# Designing a nanobody against a Ponticaulis TonB family protein

This site asks a binder to satisfy several kinds of chemistry at once. A helix, a β-strand and nearby loops place hydrophobic side chains among charged ones and exposed backbone groups, so covering the nonpolar surface risks burying polar atoms without partners. The target is a TonB family protein from Ponticaulis sp., possibly a single domain of it, and the binder is a 121-residue nanobody.

Target sequence: MRFERATGVPVRAPIVEYPHRALTRGIEGDCEVSFSIDAAGRPFGVSASCTDEIFARSSARAVEQTLFAAPVRNGVPVGQGNLVYPIQYRLED

Starting nanobody: EVQLVESGGGLVQPGGSLRLSCAASGRTSNILLYGWFRQAPGKGRELVASIEAEYPVTYYPDSVEGRFTISRDNAKRMVYLQMNSLRAEDTAVYYCAAFVPLSGTRVKTYWGQGTQVTVSS

Folding the sequences together gives this model.
Amino acid sequence: MRFERATGVPVRAPIVEYPHRALTRGIEGDCEVSFSIDAAGRPFGVSASCTDEIFARSSARAVEQTLFAAPVRNGVPVGQGNLVYPIQYRLED
Amino acid sequence: EVQLVESGGGLVQPGGSLRLSCAASGRTSNILLYGWFRQAPGKGRELVASIEAEYPVTYYPDSVEGRFTISRDNAKRMVYLQMNSLRAEDTAVYYCAAFVPLSGTRVKTYWGQGTQVTVSS
Repeated sequence: MRFERATGVPVRAPIVEYPHRALTRGIEGDCEVSFSIDAAGRPFGVSASCTDEIFARSSARAVEQTLFAAPVRNGVPVGQGNLVYPIQYRLED
Repeated sequence: EVQLVESGGGLVQPGGSLRLSCAASGRTSNILLYGWFRQAPGKGRELVASIEAEYPVTYYPDSVEGRFTISRDNAKRMVYLQMNSLRAEDTAVYYCAAFVPLSGTRVKTYWGQGTQVTVSS
């Protein structure tokens, strides 16, 4: 059986920039950013899957620049794979 | 919390020029981007120019590139659209817009009331 992916827990909210081209075109979207973290909580292997490709780079960058909580095994921080982080882009009138 | 008021629309002959103005008021310090949009009867609203509020970065679609110029004066809280070499297909209501971040990945758009531009011989 395959293991389910877990949602990464950021130490602080990621800084995400709404792409300006999406703003002016009125495009909303959803992304799922897949990644792993090392024992220090630093992300690597980052890949975004989005409802519109216009959001992919901004979403990946937000996760790449974020520190995540590393799990602790026997009192020692360890890395973790198969993490996801959801990002939703929304416009208000 | 942001109010936008357009002015400068009117009737002009093909090949003529107009300058639209947009006065911004309220909480303008958080604006990311200003845009000028237009909407012709029976059509959707389309972008014709945008400018970042902090940096002199602009964008124009091909339909107006080289004819329209967006500018801003942050001290006066004004945004302008210089429209040259006007054509009949430029006839539309023109709207000023401001894009303001609310939180993370949510952005609110503020719109002016619009100003009519009519290009007719």

All structures and binding changes here come from computational prediction, not from experiment. Residues are numbered sequentially along each chain, without an antibody numbering scheme. Mutations are always in the binder, and each mutant is compared with the parent sequence, meaning the best design up to that point.

## 1. p.Val107Lys

With p.Val107Lys in place, the binder is predicted to underperform the parent sequence by a wide margin. Val107, in CDR3, rests against the target's Tyr18, Leu23 and Leu91, while its backbone hydrogen-bonds to that of target Arg90 and Glu92. The mutant cannot be placed reliably on the target, probably because a long, charged side chain suits this hydrophobic patch poorly. Valine stays.

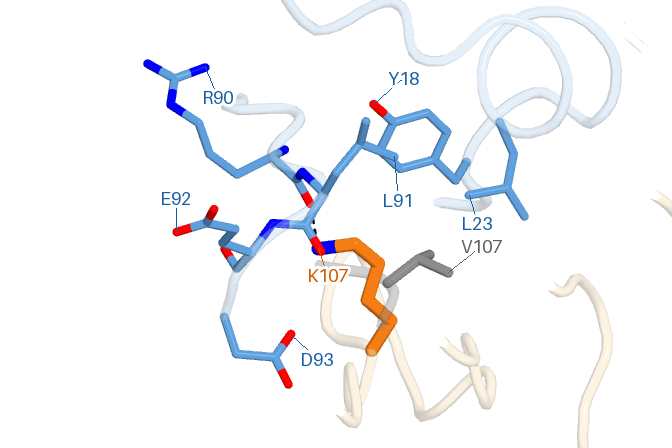
Close-up of p.Val107Lys near target Tyr18, Leu23 and Leu91, with the old side chain gray, the new one orange and target residues blue. Only one of the repeated predictions is pictured each time, with dashes for its possible hydrogen bonds; a bond that most other predictions lack is treated as absent in the text.

## 2. p.Val107Leu

With p.Val107Leu, the binder is expected to bind less tightly. Leucine keeps valine's partners, but contacts shift elsewhere. The binder's Phe37 and Phe99 lose target Thr24, and its Lys108 stops resting against Glu92. Meanwhile, binder Leu33 gains Leu23 and Thr24, and Leu47 gains Arg25. The extra bulk may alter how the nanobody sits against the helix, so valine is retained.

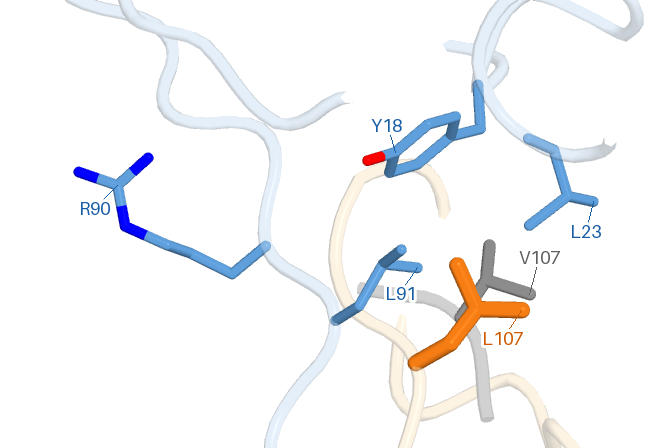
p.Val107Leu with target Tyr18, Leu23, Arg90 and Leu91.

## 3. p.Arg106Tyr

Engineered into the parent sequence, p.Arg106Tyr loosens predicted binding. Arg106 in CDR3 forms a salt bridge with target Glu92, whereas tyrosine lies against target Arg90. That new packing apparently does not repay the lost charge pair, and arginine stays.

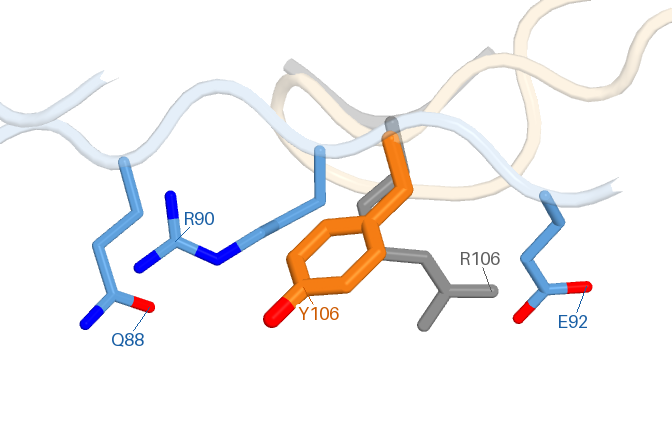
p.Arg106Tyr with target Gln88, Arg90 and Glu92.

## 4. p.Thr109Asn

Predicted binding after p.Thr109Asn is on par with that of the parent sequence. Both residues at this CDR3 position hydrogen-bond to target Glu92, backbone to backbone. Exchanging one small polar side chain for another leaves that bond intact and adds no contact. The mutation is not carried forward.

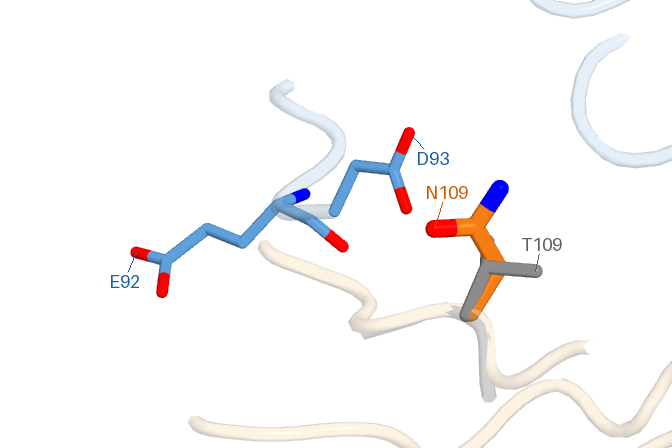
p.Thr109Asn with target Glu92 and Asp93.

## 5. p.Arg106Glu

As long as p.Arg106Glu is included, the binder is expected to fall far behind the parent sequence. Glutamate contacts target Arg90, but it replaces the salt bridge to Glu92 with a negative charge close to that same carboxylate. Tyrosine only removes the attraction, so added repulsion plausibly explains the larger loss here. Arginine remains.

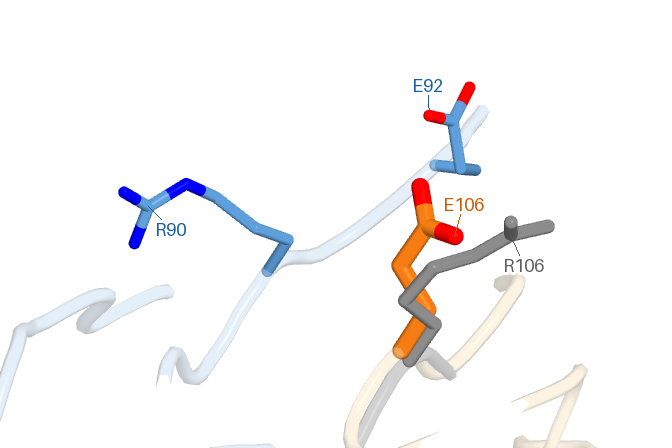
p.Arg106Glu with target Arg90 and Glu92.

## 6. p.Phe99Ala, p.Leu102Asn and p.Val107Ala

With p.Phe99Ala, p.Leu102Asn and p.Val107Ala in place, the binder is predicted to do far worse than the parent sequence. Before mutation, these CDR3 residues cover much of the site: Phe99 meets target Leu23 and Thr24, Leu102 meets Glu92, and Val107 occupies the hydrophobic patch. Afterwards, no dependable binding arrangement emerges. Losing so much nonpolar surface is a likely cause, though no single mutation can be blamed. None is kept.

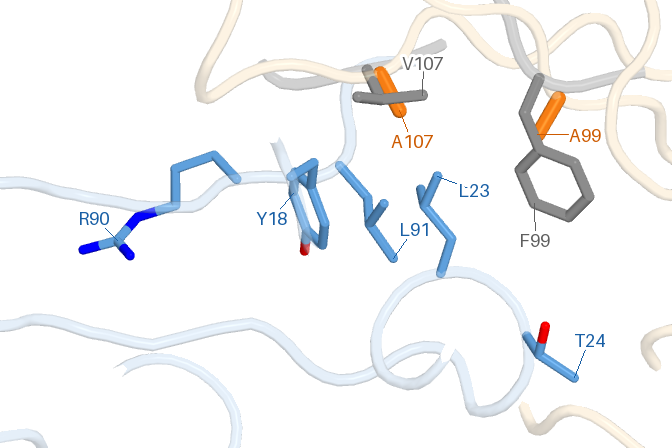
p.Val107Ala and p.Phe99Ala with target Tyr18, Leu23, Thr24 and Leu91.

## 7. p.Leu32Ile, p.Phe99Tyr and p.Gly104Asp

With p.Leu32Ile, p.Phe99Tyr and p.Gly104Asp, the binder is expected to bind more tightly. In CDR1, Leu32 only grazes target Leu23, and isoleucine similarly brushes His20 and Leu23. Tyr99 preserves phenylalanine's packing against Leu23 and Thr24.

The clearest change is in CDR3, where Gly104 hardly reaches target Val16 but aspartate rests against it and hydrogen-bonds to its backbone. This may help anchor the loop, although the gain belongs to the mutations as a group. All three enter the parent sequence.

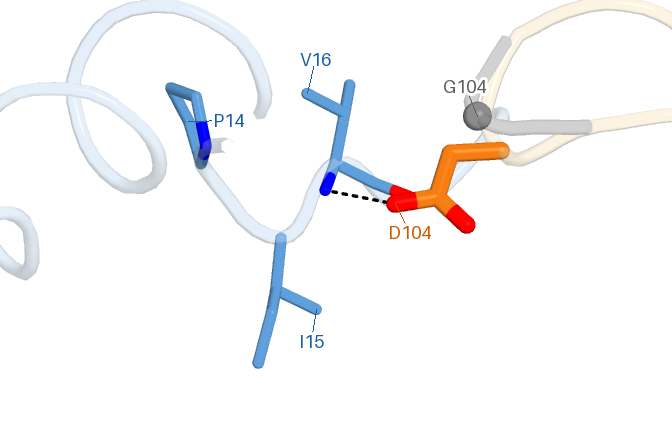
p.Gly104Asp with target Pro14, Ile15 and Val16.

## 8. p.Asp104Tyr

Introduced into the new parent sequence, p.Asp104Tyr leaves predicted binding about the same. Tyrosine gives up the hydrogen bond to the backbone of target Val16 and spreads across Pro14, Ile15 and Val16. Broader packing seems to compensate, suggesting that this target loop accepts either kind of contact. Aspartate stays.

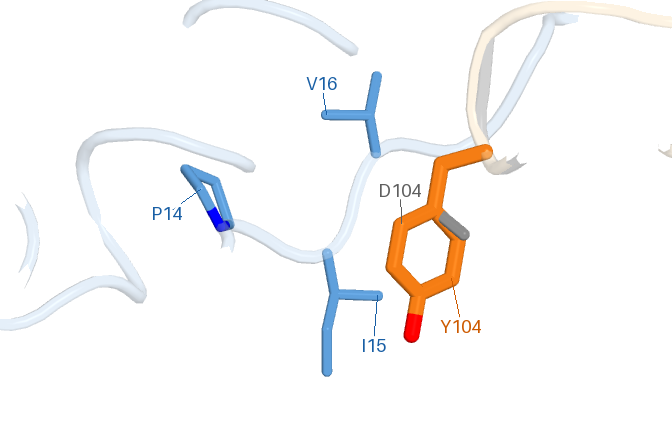
p.Asp104Tyr with target Pro14, Ile15 and Val16.

## 9. p.Thr105Leu

Modelled binding after p.Thr105Leu is worse than that of the parent sequence. Thr105 in CDR3 touches target Val16 and Tyr89 and hydrogen-bonds to the backbone of Gln88. Leucine keeps Val16 and the main-chain bond to Arg90, but loses Tyr89 and Gln88. A compact side chain with a hydroxyl appears to suit this strand edge better than a larger hydrocarbon. Threonine is retained.

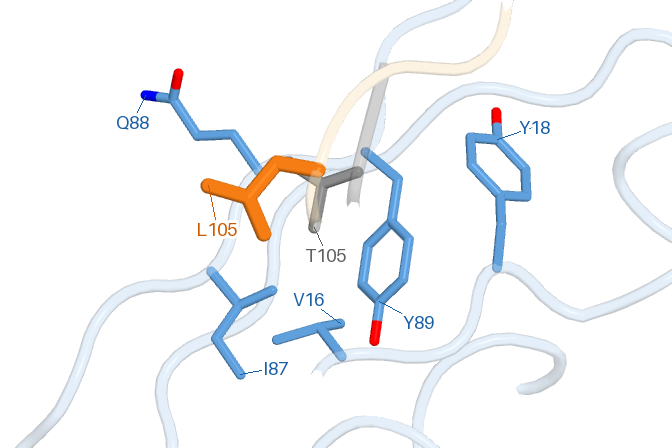
p.Thr105Leu with target Val16, Gln88 and Tyr89.

## 10. p.Leu33Tyr, p.Tyr99Phe and p.Asp104Glu

When p.Leu33Tyr, p.Tyr99Phe and p.Asp104Glu are included, the binder is predicted to trail the parent sequence by far. In the parent, CDR1's Leu33 lies against target His20, Tyr99 against Leu23 and Thr24, and Asp104 against Val16. The mutant has no trustworthy modelled complex to compare.

Phenylalanine at 99 is accommodated in the starting design, and position 104 accepts bulky tyrosine. Crowding at 33 is therefore one possible explanation, but it is not tested alone. The set is dropped.

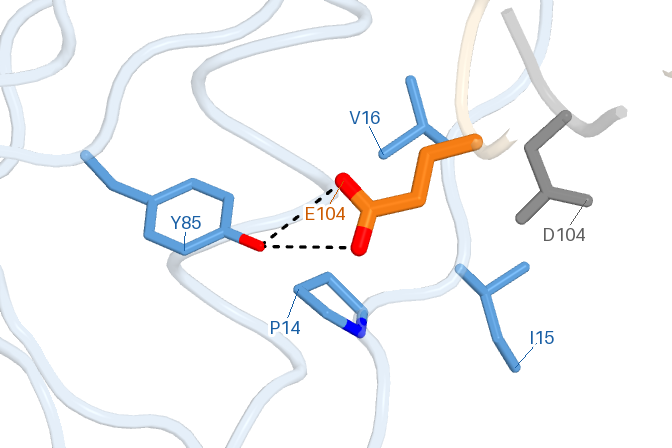
p.Asp104Glu with target Pro14, Ile15, Val16 and Tyr85.

## 11. p.Thr109Arg

With p.Thr109Arg in place, the binder is predicted to outperform the parent sequence. Arginine keeps the backbone bond to target Glu92, lies along Leu91 and forms a salt bridge with Asp93. Nearby, the binder's Tyr99 and Val107 gain packing against Leu91, and framework Trp111 gains a hydrogen bond to Asp93. A long aliphatic stem with a positive tip seems to offer what threonine and asparagine cannot. Arg109 joins the parent sequence.

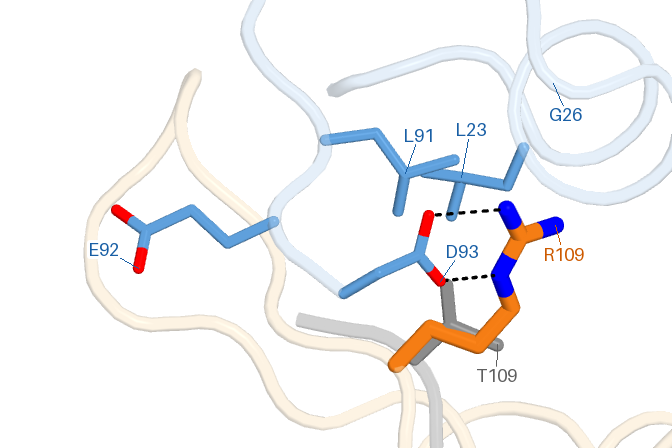
p.Thr109Arg with target Leu91, Glu92 and Asp93.

## 12. p.Arg109Phe

With p.Arg109Phe, the binder is expected to bind far less tightly. Arginine's contacts with target Leu91, Glu92 and Asp93 give way to an uncertain placement of the whole nanobody. Phenylalanine cannot form the salt bridge, but neither can threonine or asparagine, and both allow a modelled complex. The rigid, nonpolar ring may therefore also fit poorly beside these acidic residues. Arginine stays.

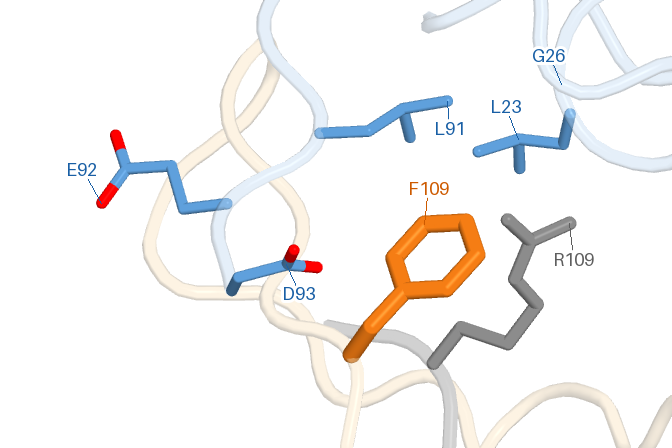
p.Arg109Phe with target Leu23, Leu91, Glu92 and Asp93.

## 13. p.Leu102Ile

Engineered into the parent sequence, p.Leu102Ile preserves predicted binding. Leu102 now makes only glancing contact with target Glu92, and isoleucine sits against it more fully. Nonpolar contact with an acidic side chain probably contributes little, and leucine is retained.

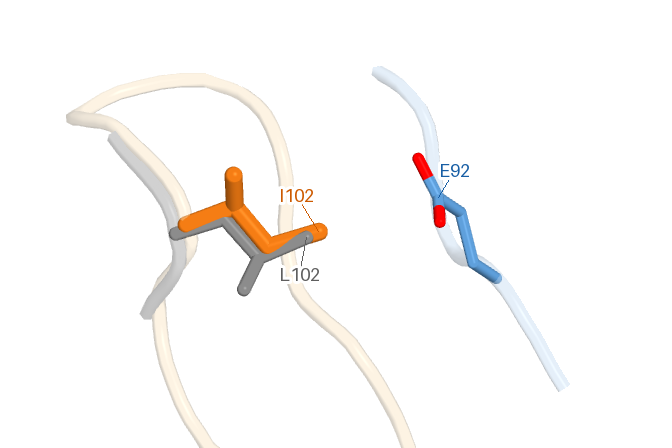
p.Leu102Ile with target Glu92.

## 14. p.Ser103Thr

Predicted binding after p.Ser103Thr is better than that of the parent sequence. Neither residue at this CDR3 position touches the target consistently, so contacts do not explain the gain. Threonine's β-branch might steady the loop, but that is conjecture. Thr103 is carried forward.

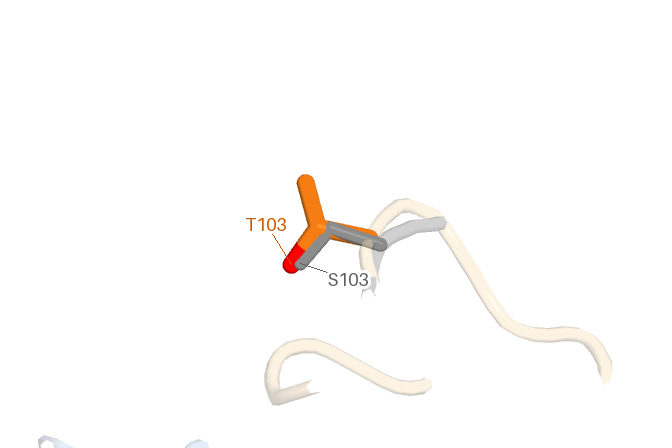
p.Ser103Thr, with no target residue close enough to be drawn.

## 15. p.Leu33Ile

As long as p.Leu33Ile is included, the binder is expected to underperform the parent sequence by a large margin. Leu33 now touches target His20 and Leu23, whereas isoleucine touches Leu23 and Thr24. The binder's Ser50 also gains Thr24, while its Phe37 loses it. Moving the branch closer to the backbone appears to sacrifice His20 and disturb the fit along the helix. Leucine stays.

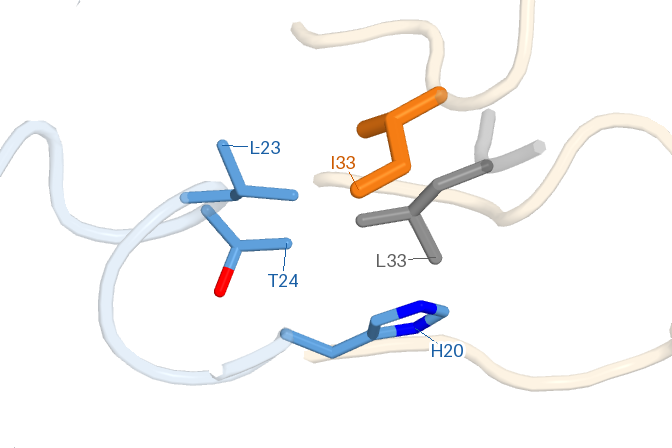
p.Leu33Ile with target His20, Leu23 and Thr24.

## 16. p.Val107Ile

With p.Val107Ile in place, the binder is predicted to do far worse than the parent sequence. Isoleucine keeps the packing against target Tyr18, Leu23 and Leu91 and the backbone bonds to Arg90 and Glu92, so the contacts alone do not explain the loss. Together with the leucine and lysine results, this suggests little room for anything larger than valine, which is retained.

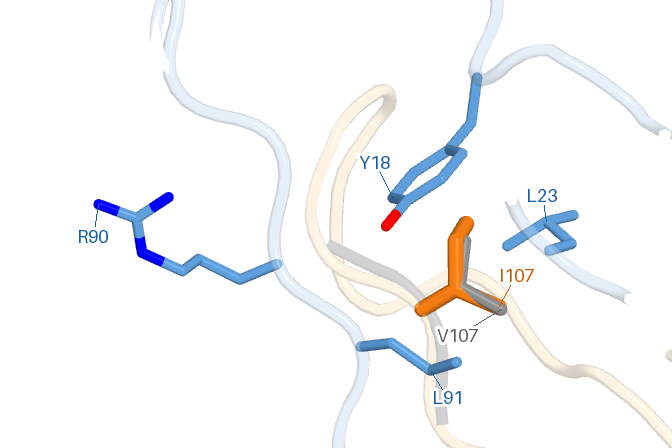
p.Val107Ile with target Tyr18, Leu23, Arg90 and Leu91.

## The resulting design

The best design overall is mutant 14, which carries p.Leu32Ile, p.Phe99Tyr, p.Ser103Thr, p.Gly104Asp and p.Thr109Arg. It is predicted to bind far better than the starting nanobody, and its interface is modelled with confidence.

Final nanobody: EVQLVESGGGLVQPGGSLRLSCAASGRTSNIILYGWFRQAPGKGRELVASIEAEYPVTYYPDSVEGRFTISRDNAKRMVYLQMNSLRAEDTAVYYCAAYVPLTDTRVKRYWGQGTQVTVSS

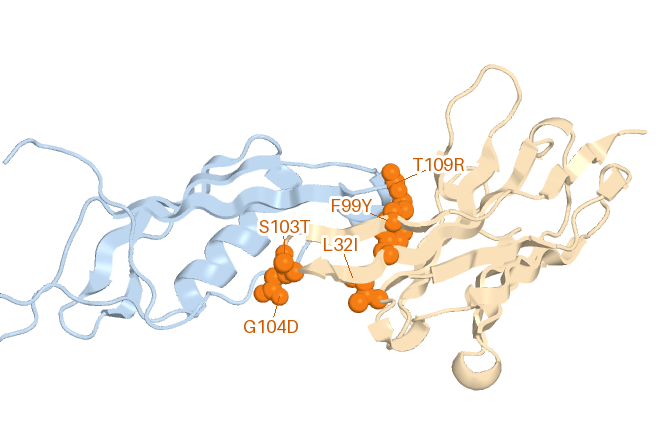
The whole final complex, with the target pale blue, the binder pale orange and side chains that differ from the start as orange spheres.

## What the target wants from a binder

The predictions favor a CDR3 that pairs its backbone with target Arg90 and Glu92. Along this stretch, they favor threonine at binder position 105, hydrogen-bonded to the backbone of target Gln88, and valine at 107 against Tyr18, Leu23 and Leu91. Arginines at 106 and 109 complement the target's Glu92 and Asp93.

Against the target helix, the preferred design has leucine at 33, meeting His20 and Leu23, and an aromatic residue at 99, where tyrosine ultimately touches Leu23 and Leu91 and hydrogen-bonds to the Leu23 backbone. Binder Glu52 on His20, and Phe37 and Leu47 on Thr24, also contribute contacts but are never varied.

There is more freedom at binder position 104, where aspartate and tyrosine fare alike, and at 102, which takes leucine or isoleucine. Threonine is favored over serine at 103 for reasons that remain unclear.

The predictions argue against a larger or charged side chain at 107, losing or reversing the charge at 106, leucine at 105, phenylalanine at 109 and isoleucine at 33. At 33 and 107, even a conservative hydrophobic swap is expected to weaken binding, so shape appears to matter as well as chemistry.